The target is an anti-sigma factor antagonist from Micromonosporaceae.

Target sequence: MSMSVTVNVLMDGSTVVSVRGEIDHGNAATLRQDLVAAATQRRPSELRVDLGLVTFLDSAAVGALVGAQREAGAEGVRLVIHRASPFVHRQLRVAGVDQLLGAPAEPDPDHIAF

Starting binder sequence: PYSNQITFNYEAEGKDGPLTFQAIEDRKTKKSLVRVFDKDGKEIKEVEIKNSEAEKFIKDFIKENQ

Here is the predicted structure of the unmutated complex.
Amino acid sequence: MSMSVTVNVLMDGSTVVSVRGEIDHGNAATLRQDLVAAATQRRPSELRVDLGLVTFLDSAAVGALVGAQREAGAEGVRLVIHRASPFVHRQLRVAGVDQLLGAPAEPDPDHIAF
Amino acid sequence: PYSNQITFNYEAEGKDGPLTFQAIEDRKTKKSLVRVFDKDGKEIKEVEIKNSEAEKFIKDFIKENQ
Repeated sequence: MSMSVTVNVLMDGSTVVSVRGEIDHGNAATLRQDLVAAATQRRPSELRVDLGLVTFLDSAAVGALVGAQREAGAEGVRLVIHRASPFVHRQLRVAGVDQLLGAPAEPDPDHIAF
Repeated sequence: PYSNQITFNYEAEGKDGPLTFQAIEDRKTKKSLVRVFDKDGKEIKEVEIKNSEAEKFIKDFIKENQ
């Protein structure tokens, strides 16, 4: 239930959002708001989400990540998941959204629908 | 429990080398603690200001130190 978020605005025009802890229904909307704000306020060329220190992620958290990626993309910002723990990687795979991991290719219009 | 705070880190070039800014924004109190570090990592400034004013403070500080 504890989550911390750090936003690193880099001189090369990219932004890295590092998340630590557990993402669940109690904080997923906040994470989504933070990611969308990072994308819309400064419009980095790429917004990388580092989930390497995330220990828990439920369906609300996955929805927040997918939603943030969609909203960022509408603003011209490529949101990608930069790292994921083995647990998070499995949760994303189960949800059918594992192509978000390290693959900042052209948007697939069906990546959020199964 | 989950955090009401978000940390922003910014980097900029100053006249005496790189500057690093850390803004710890608290959503509940609507205040930010803004810290400025010099090229050696030494904290040279610390202020508590409204969340809405933190980016302007950082921008102004950079302008004054170029």

All structures and changes in binding described here are predictions, not measurements.

## Variant 1: positions 2, 6, 9 and 10

Together, the binder substitutions Tyr2→Met, Ile6→Val, Asn9→Asp and Tyr10→His are expected to reduce affinity. In the starting binder's first strand, Ile6 rests against target Val5, Val7 and Asp34, Asn9 hydrogen-bonds to target Asn8, and Tyr10 lies on target Val9. Smaller side chains may cover these valines less well, but the variant cannot be placed reliably. The starting binder remains the working design.

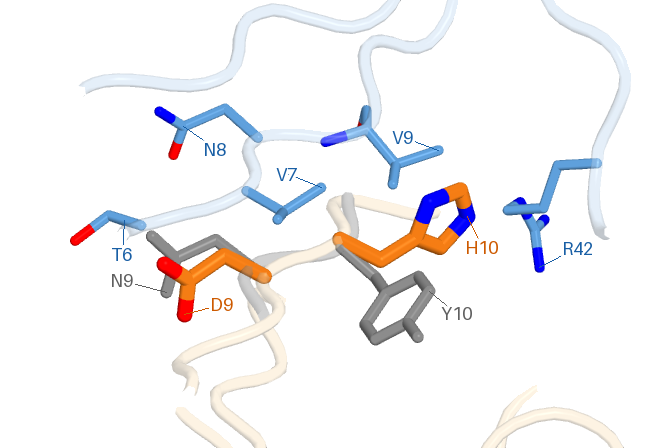
Asn9→Asp and Tyr10→His overlaid on the earlier pose near target Asn8, Val9 and Arg42, with old side chains gray, new ones orange and target residues blue. In every panel, a dashed line is a polar contact in that particular model; the text counts only contacts that most of the models share.

## Variant 2: positions 8 and 59

With Phe8→Tyr and Lys59→Asp, predicted affinity rises, and both enter the working design. Either ring at position 8 meets target Val7. On the binder's helix, Lys59 has no stable partner, whereas Asp59 forms a salt bridge with target Arg42. Binder Glu11 also gains a backbone hydrogen bond to target Val9. Charge complementarity is a plausible cause, though neither substitution is tested alone.

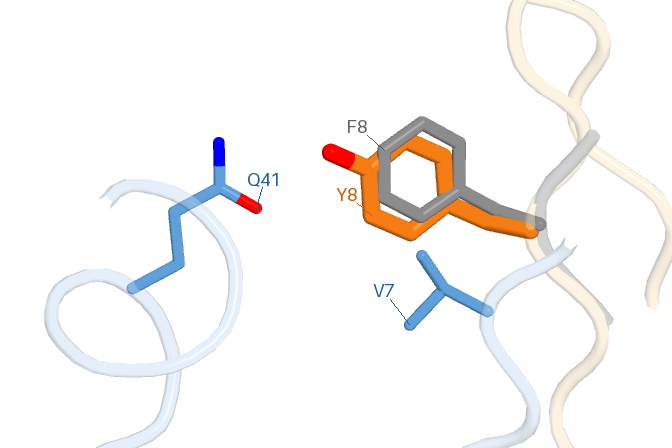
Phe8→Tyr beside target Val7 and Gln41.

## Variant 3: positions 11 and 13

Glu11→Ile with Glu13→Ile is predicted to diminish binding and is dropped. In the working design, Glu11 pairs its backbone with target Val9, while Glu13 only grazes target Met11. Isoleucine could make the same backbone bond, and without a dependable model of the new complex the decline is unexplained.

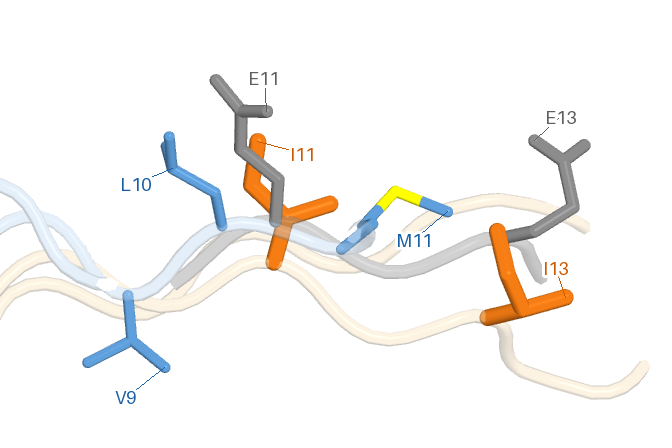
Glu11→Ile and Glu13→Ile near target Val9, Leu10 and Met11.

## Variant 4: positions 3 and 18

Ser3→Asp and Pro18→Lys are expected to enhance affinity, and both are kept. Neither old residue holds a steady contact in the working design. Asp3, in the N-terminal loop, now touches target Ser2 and hydrogen-bonds to the backbone of target Met3. Lys18, in the second strand, joins binder Glu11 against target Met11, whose nonpolar side chain may suit lysine's long hydrocarbon stem.

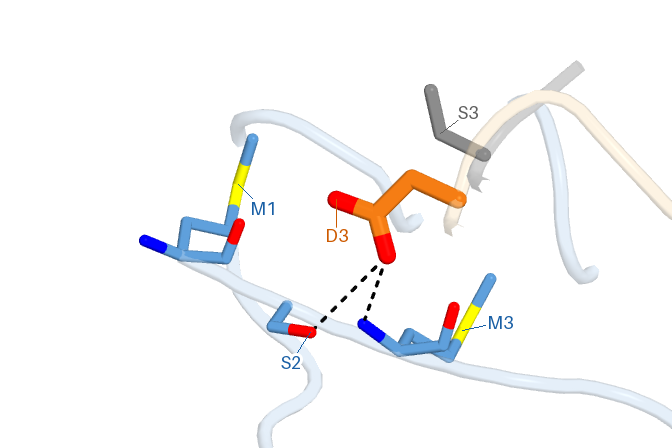
Ser3→Asp beside target Met1, Ser2 and Met3.

## Variant 5: positions 1 and 6

The variant carrying Pro1→Glu and Ile6→Ser is expected to be a much weaker binder and is discarded. It has no reliable bound pose. Since Pro1 makes no lasting contact, suspicion falls on position 6, where a small polar serine would poorly replace isoleucine against target Val5 and Val7.

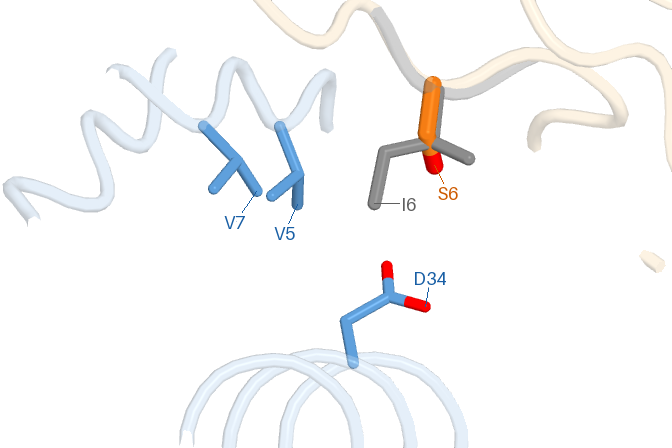
Ile6→Ser with target Val5, Val7 and Asp34.

## Variant 6: positions 1, 12 and 24

Pro1→Ser, Ala12→Gly and Ile24→Val are predicted to boost binding and are carried forward. Unlike proline, Ser1 hydrogen-bonds to target Met1, Met3 and Asn27. Binder Tyr2 settles against target Met3, Asn27 and Thr30, although Asp3 gives up its recent gains and Ile6 leaves target Val7. Position 12 still only brushes target Met11 and position 24 has no steady contact, so the rearranged N-terminus may account for the benefit.

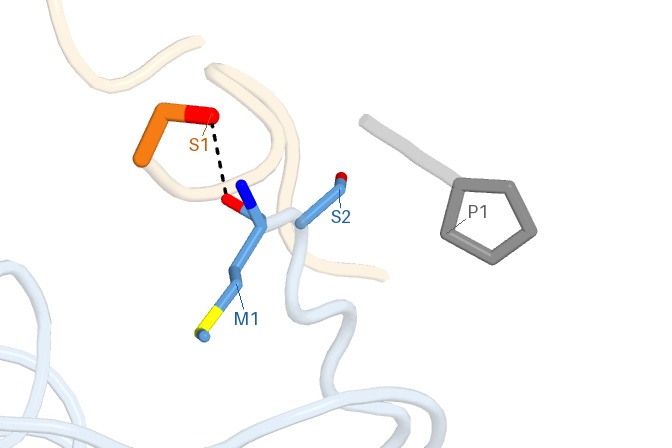
Pro1→Ser near target Met1 and Ser2, with the old binder overlaid on the new pose.

## Variant 7: positions 6 and 27

Predicted affinity falls sharply with Ile6→Thr and Arg27→Phe, and the working design stands. No trustworthy pose emerges. Threonine puts a hydroxyl where isoleucine meets target Val5, and phenylalanine cannot reproduce the salt bridge from the binder's Arg27 loop to target Asp34. Either could be costly.

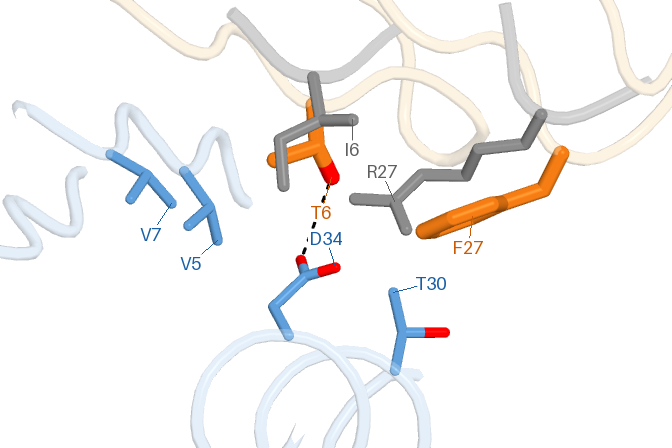
Ile6→Thr and Arg27→Phe with target Val5, Val7, Thr30 and Asp34.

## Variant 8: positions 3 and 10

Combining Asp3→Ser with Tyr10→Phe is predicted to be harmful, so neither is kept. Ser3 retains a backbone bond to target Met3 but loses touch with target Ser4. Phe10 still covers target Val9 and reaches target Arg42, yet lacks the hydroxyl for tyrosine's hydrogen bond to target Gln41. Binder Glu11 also loses its bond to the target Met11 backbone. The missing polar contacts may outweigh the added packing.

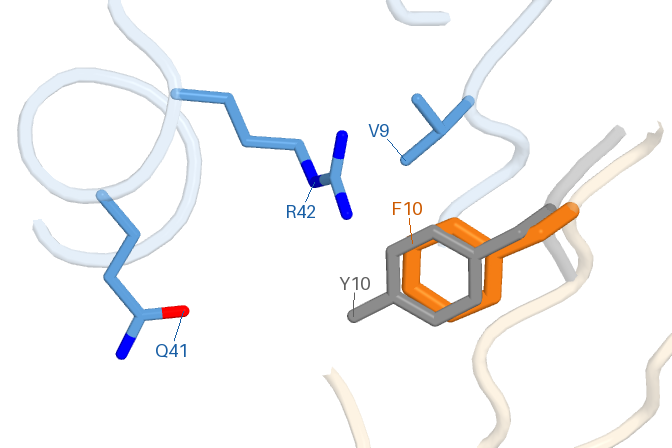
Tyr10→Phe among target Val9, Gln41 and Arg42.

## Variant 9: positions 1, 2, 9 and 59

Ser1→Tyr, Tyr2→Ser, Asn9→Tyr and Asp59→Tyr are expected to reduce affinity and are set aside. The hydrogen bonds of Ser1 and the packing of Tyr2 disappear. Tyr9 preserves backbone pairing but not the hydrogen bond to target Asn8, and Tyr59 leans on target Arg42 with no charge to offer it. Any of these losses could contribute.

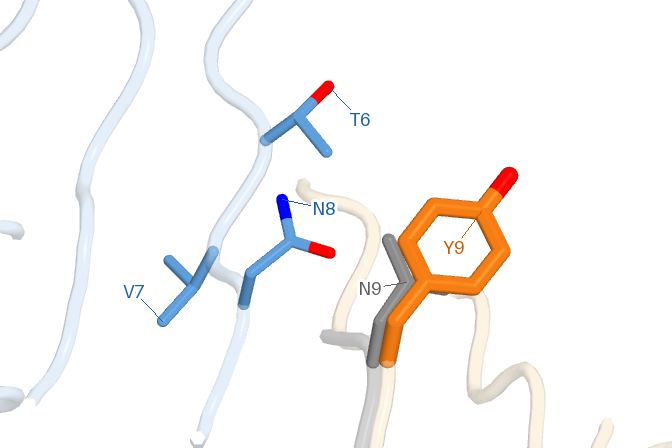
Asn9→Tyr opposite target Thr6, Val7 and Asn8.

## Variant 10: positions 27 and 59

Arg27→Ser plus Asp59→Ser is predicted to diminish binding greatly and is rejected. The salt bridges to target Asp34 and Arg42 both vanish, and neither short, neutral serine finds another partner. Binder Ser1 loses its hydrogen bonds too. The result suggests that the charge pairs matter, without showing which matters more.

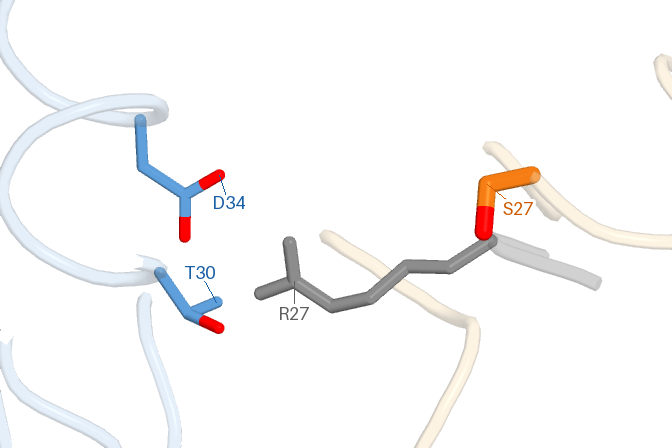
Arg27→Ser near target Thr30 and Asp34.

## Variant 11: positions 3 and 12

With Asp3→His and Gly12→Ser, predicted affinity falls steeply, and neither is adopted. His3 rests on target Met3 without aspartate's backbone bond, while Ser12, like glycine, hardly reaches target Met11. Hydrogen bonds from binder Tyr10 and Glu11 to target Gln41 and Met11 also go, hinting at a disturbance along the strand.

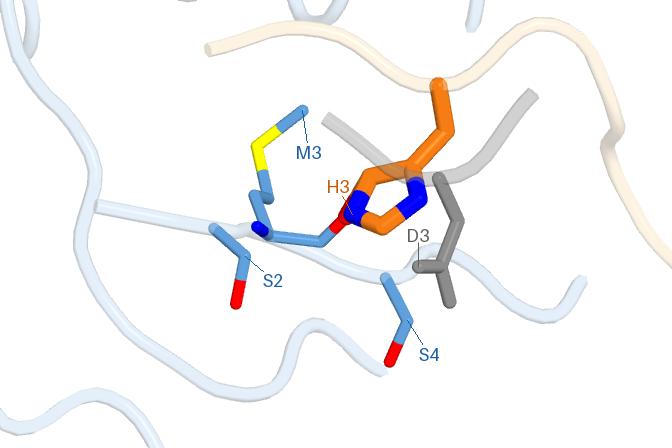
Asp3→His beside target Ser2, Met3 and Ser4.

## Variant 12: positions 1 and 27

Ser1→Pro and Arg27→Lys are expected to give a weaker binder, leaving the working design unchanged. Lysine maintains the salt bridge to target Asp34. Proline, however, forfeits serine's hydrogen bonds, and binder Tyr2 comes away from target Met3, Asn27 and Thr30. This mirrors variant 6 and points to the N-terminus, although a cost from lysine cannot be excluded.

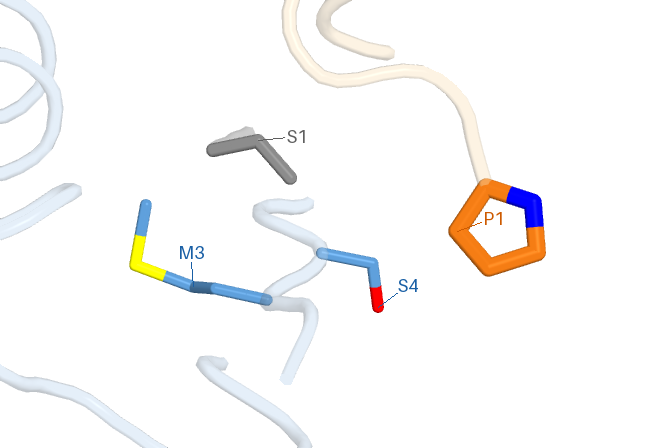
Ser1→Pro near target Met3 and Ser4, with the old binder overlaid on the new pose.

## Variant 13: positions 31, 46, 49 and 58

Lys31→Thr, Glu46→Lys, Ile49→Leu and Ile58→Val are predicted to be helpful as a group and join the working design. These sites, in the third and fourth strands and the helix, have no stable target contact before or after. Elsewhere, binder Ile6 and Arg27 regain target Val7 and Thr30, respectively, while Glu11 loses its backbone bond to target Val9. The effect is presumably indirect.

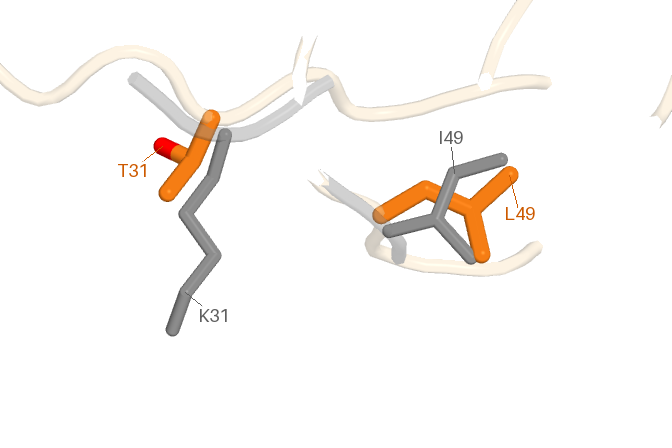
Lys31→Thr and Ile49→Leu, with no target residue near enough to show.

## Variant 14: positions 8 and 18

Tyr8→Leu with Lys18→Pro is expected to reduce affinity markedly and is not retained. Leucine still meets target Val7 but, unlike the longer tyrosine, misses target Gln41. Proline abandons target Met11. Binder Thr7 and Tyr10 also lose hydrogen bonds to target Val5 and Gln41, so the original side chains may help seat the whole strand.

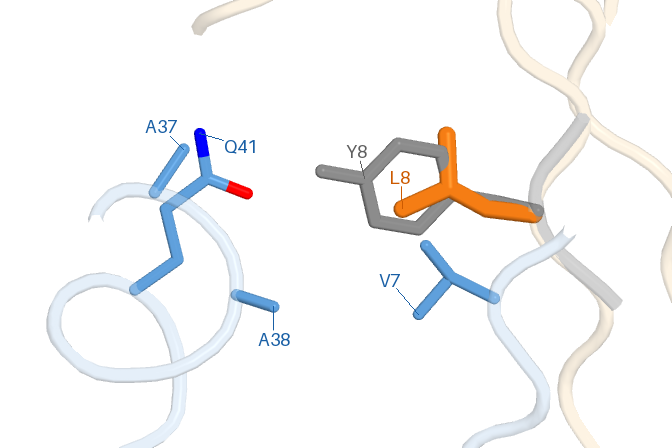
Tyr8→Leu among target Val7, Ala37, Ala38 and Gln41.

## Variant 15: positions 7 and 27

Thr7→Ser and Arg27→Ala are predicted to be very harmful together and are dropped. Serine keeps the backbone bonds to target Val5 and Val7 but, lacking threonine's methyl group, no longer touches target Thr6. Alanine reaches neither target Thr30 nor Asp34. New backbone bonds from binder Gln5 and Glu11 apparently cannot compensate.

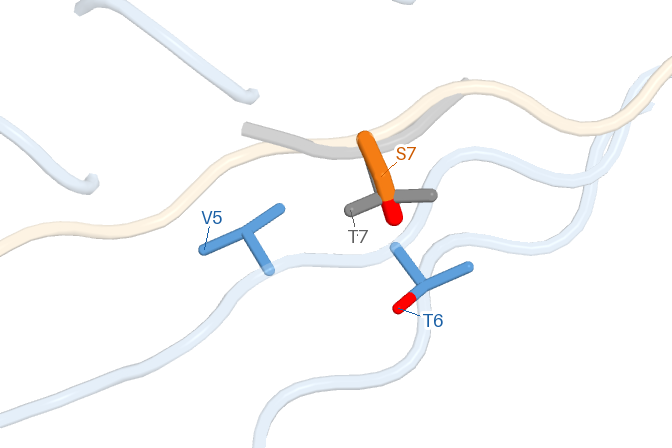
Thr7→Ser opposite target Val5 and Thr6.

## Variant 16: positions 1 and 11

The pair Ser1→Leu and Glu11→Phe is predicted to be harmless but brings no clear gain, so the working design stays. Ser1 by now only skims the target's N-terminus, as does leucine. Phe11 lies against target Leu10 and Met11, while glutamate's hydrogen bond to the Met11 backbone and binder Lys18's contact are lost. Gains and losses may cancel.

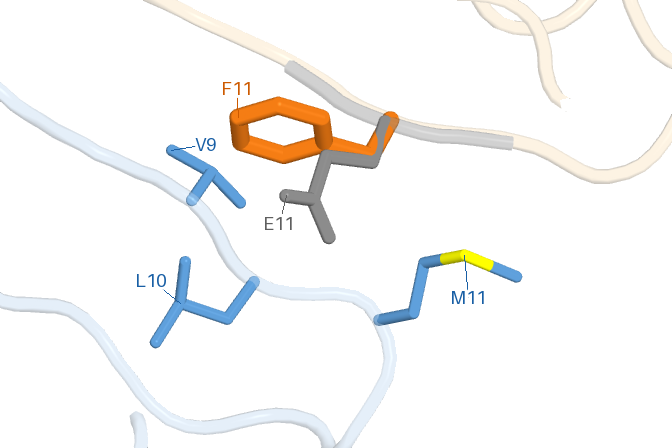
Glu11→Phe beside target Val9, Leu10 and Met11.

## Variant 17: positions 13 and 25

Predicted affinity rises with Glu13→Leu and Glu25→Leu, and both are adopted. Position 13 remains at the fringe of target Met11, and position 25, in the second strand, has no steady contact either way. Binder Glu11 recovers its backbone bond to target Val9. Removing two negative charges might ease approach to this acidic target, but the leucines' own contacts offer no explanation.

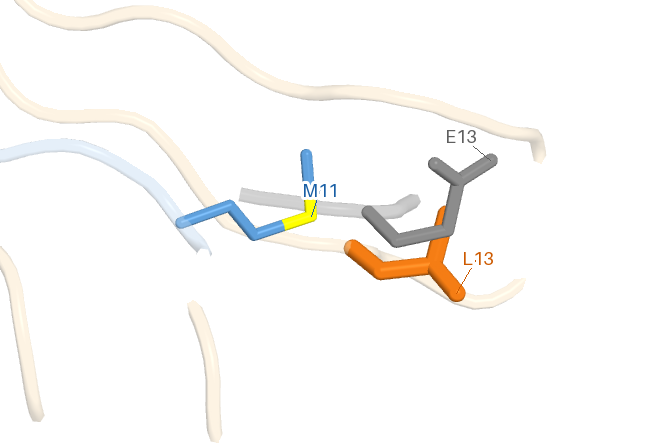
Glu13→Leu near target Met11.

## Variant 18: positions 7 and 10

A much weaker binder is expected from Thr7→Gln and Tyr10→His, which are rejected. Glutamine preserves threonine's backbone pairing and its contact with target Thr6. Histidine stays on target Val9 but trades both packing and hydrogen bonding with target Gln41 for contact with Arg42. As in variant 8, losing Gln41 is a likely contributor.

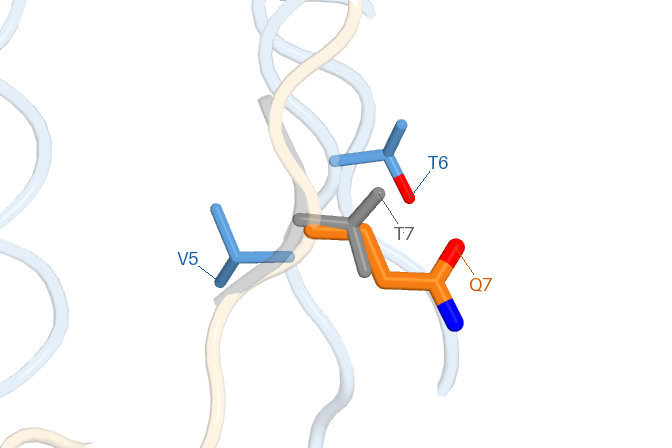
Thr7→Gln opposite target Val5 and Thr6.

## Variant 19: positions 6 and 10

Ile6→Leu and Tyr10→Leu are predicted to diminish binding severely and are discarded. Leu6 keeps target Val5 and Asp34 but misses Val7, and Leu10 keeps target Val9 but loses Gln41. Hydrophobicity alone seems insufficient: branching at position 6, the phenolic ring at position 10, or both may be needed.

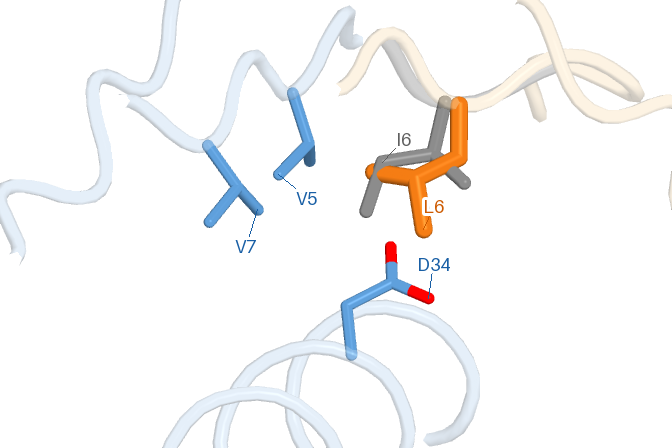
Ile6→Leu with target Val5, Val7 and Asp34.

## The final design and the target's preferences

The best design is variant 17, which also carries the substitutions of variants 2, 4, 6 and 13. It is expected to be a far stronger binder than the starting design, and its interface is modelled with confidence.

Final binder sequence: SYDNQITYNYEGLGKDGKLTFQAVLDRKTKTSLVRVFDKDGKEIKKVELKNSEAEKFVDDFIKENQ

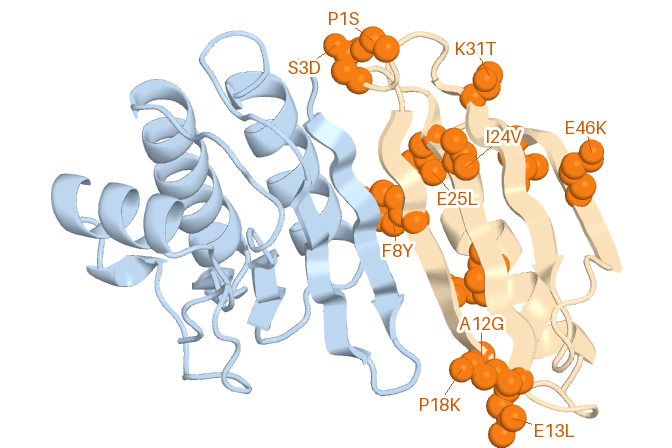
The final complex, with the target pale blue, the binder pale orange and side chains that differ from the start as orange spheres.

The predictions favor a binder strand whose residues 7, 9 and 11 pair backbone to backbone with target Val5, Val7 and Val9. Ile6, Tyr8 and Tyr10 cover those valines, with both tyrosines reaching target Gln41 and Tyr10 hydrogen-bonding to it. Thr7 and Asn9 match target Thr6 and Asn8, while the long side chains of Glu11 and Lys18 meet target Met11. Complementary charges flank the strand: positive at binder position 27 for target Asp34, and negative at 55 and 59 for target Arg42. Serine appears preferable to proline at position 1, and leucine seems tolerated.

The same predictions argue against replacing Ile6, even conservatively, removing the ring at position 8 or the hydroxyl at 10, and neutralizing the salt bridges. Because every variant combines substitutions, each of these preferences remains an inference.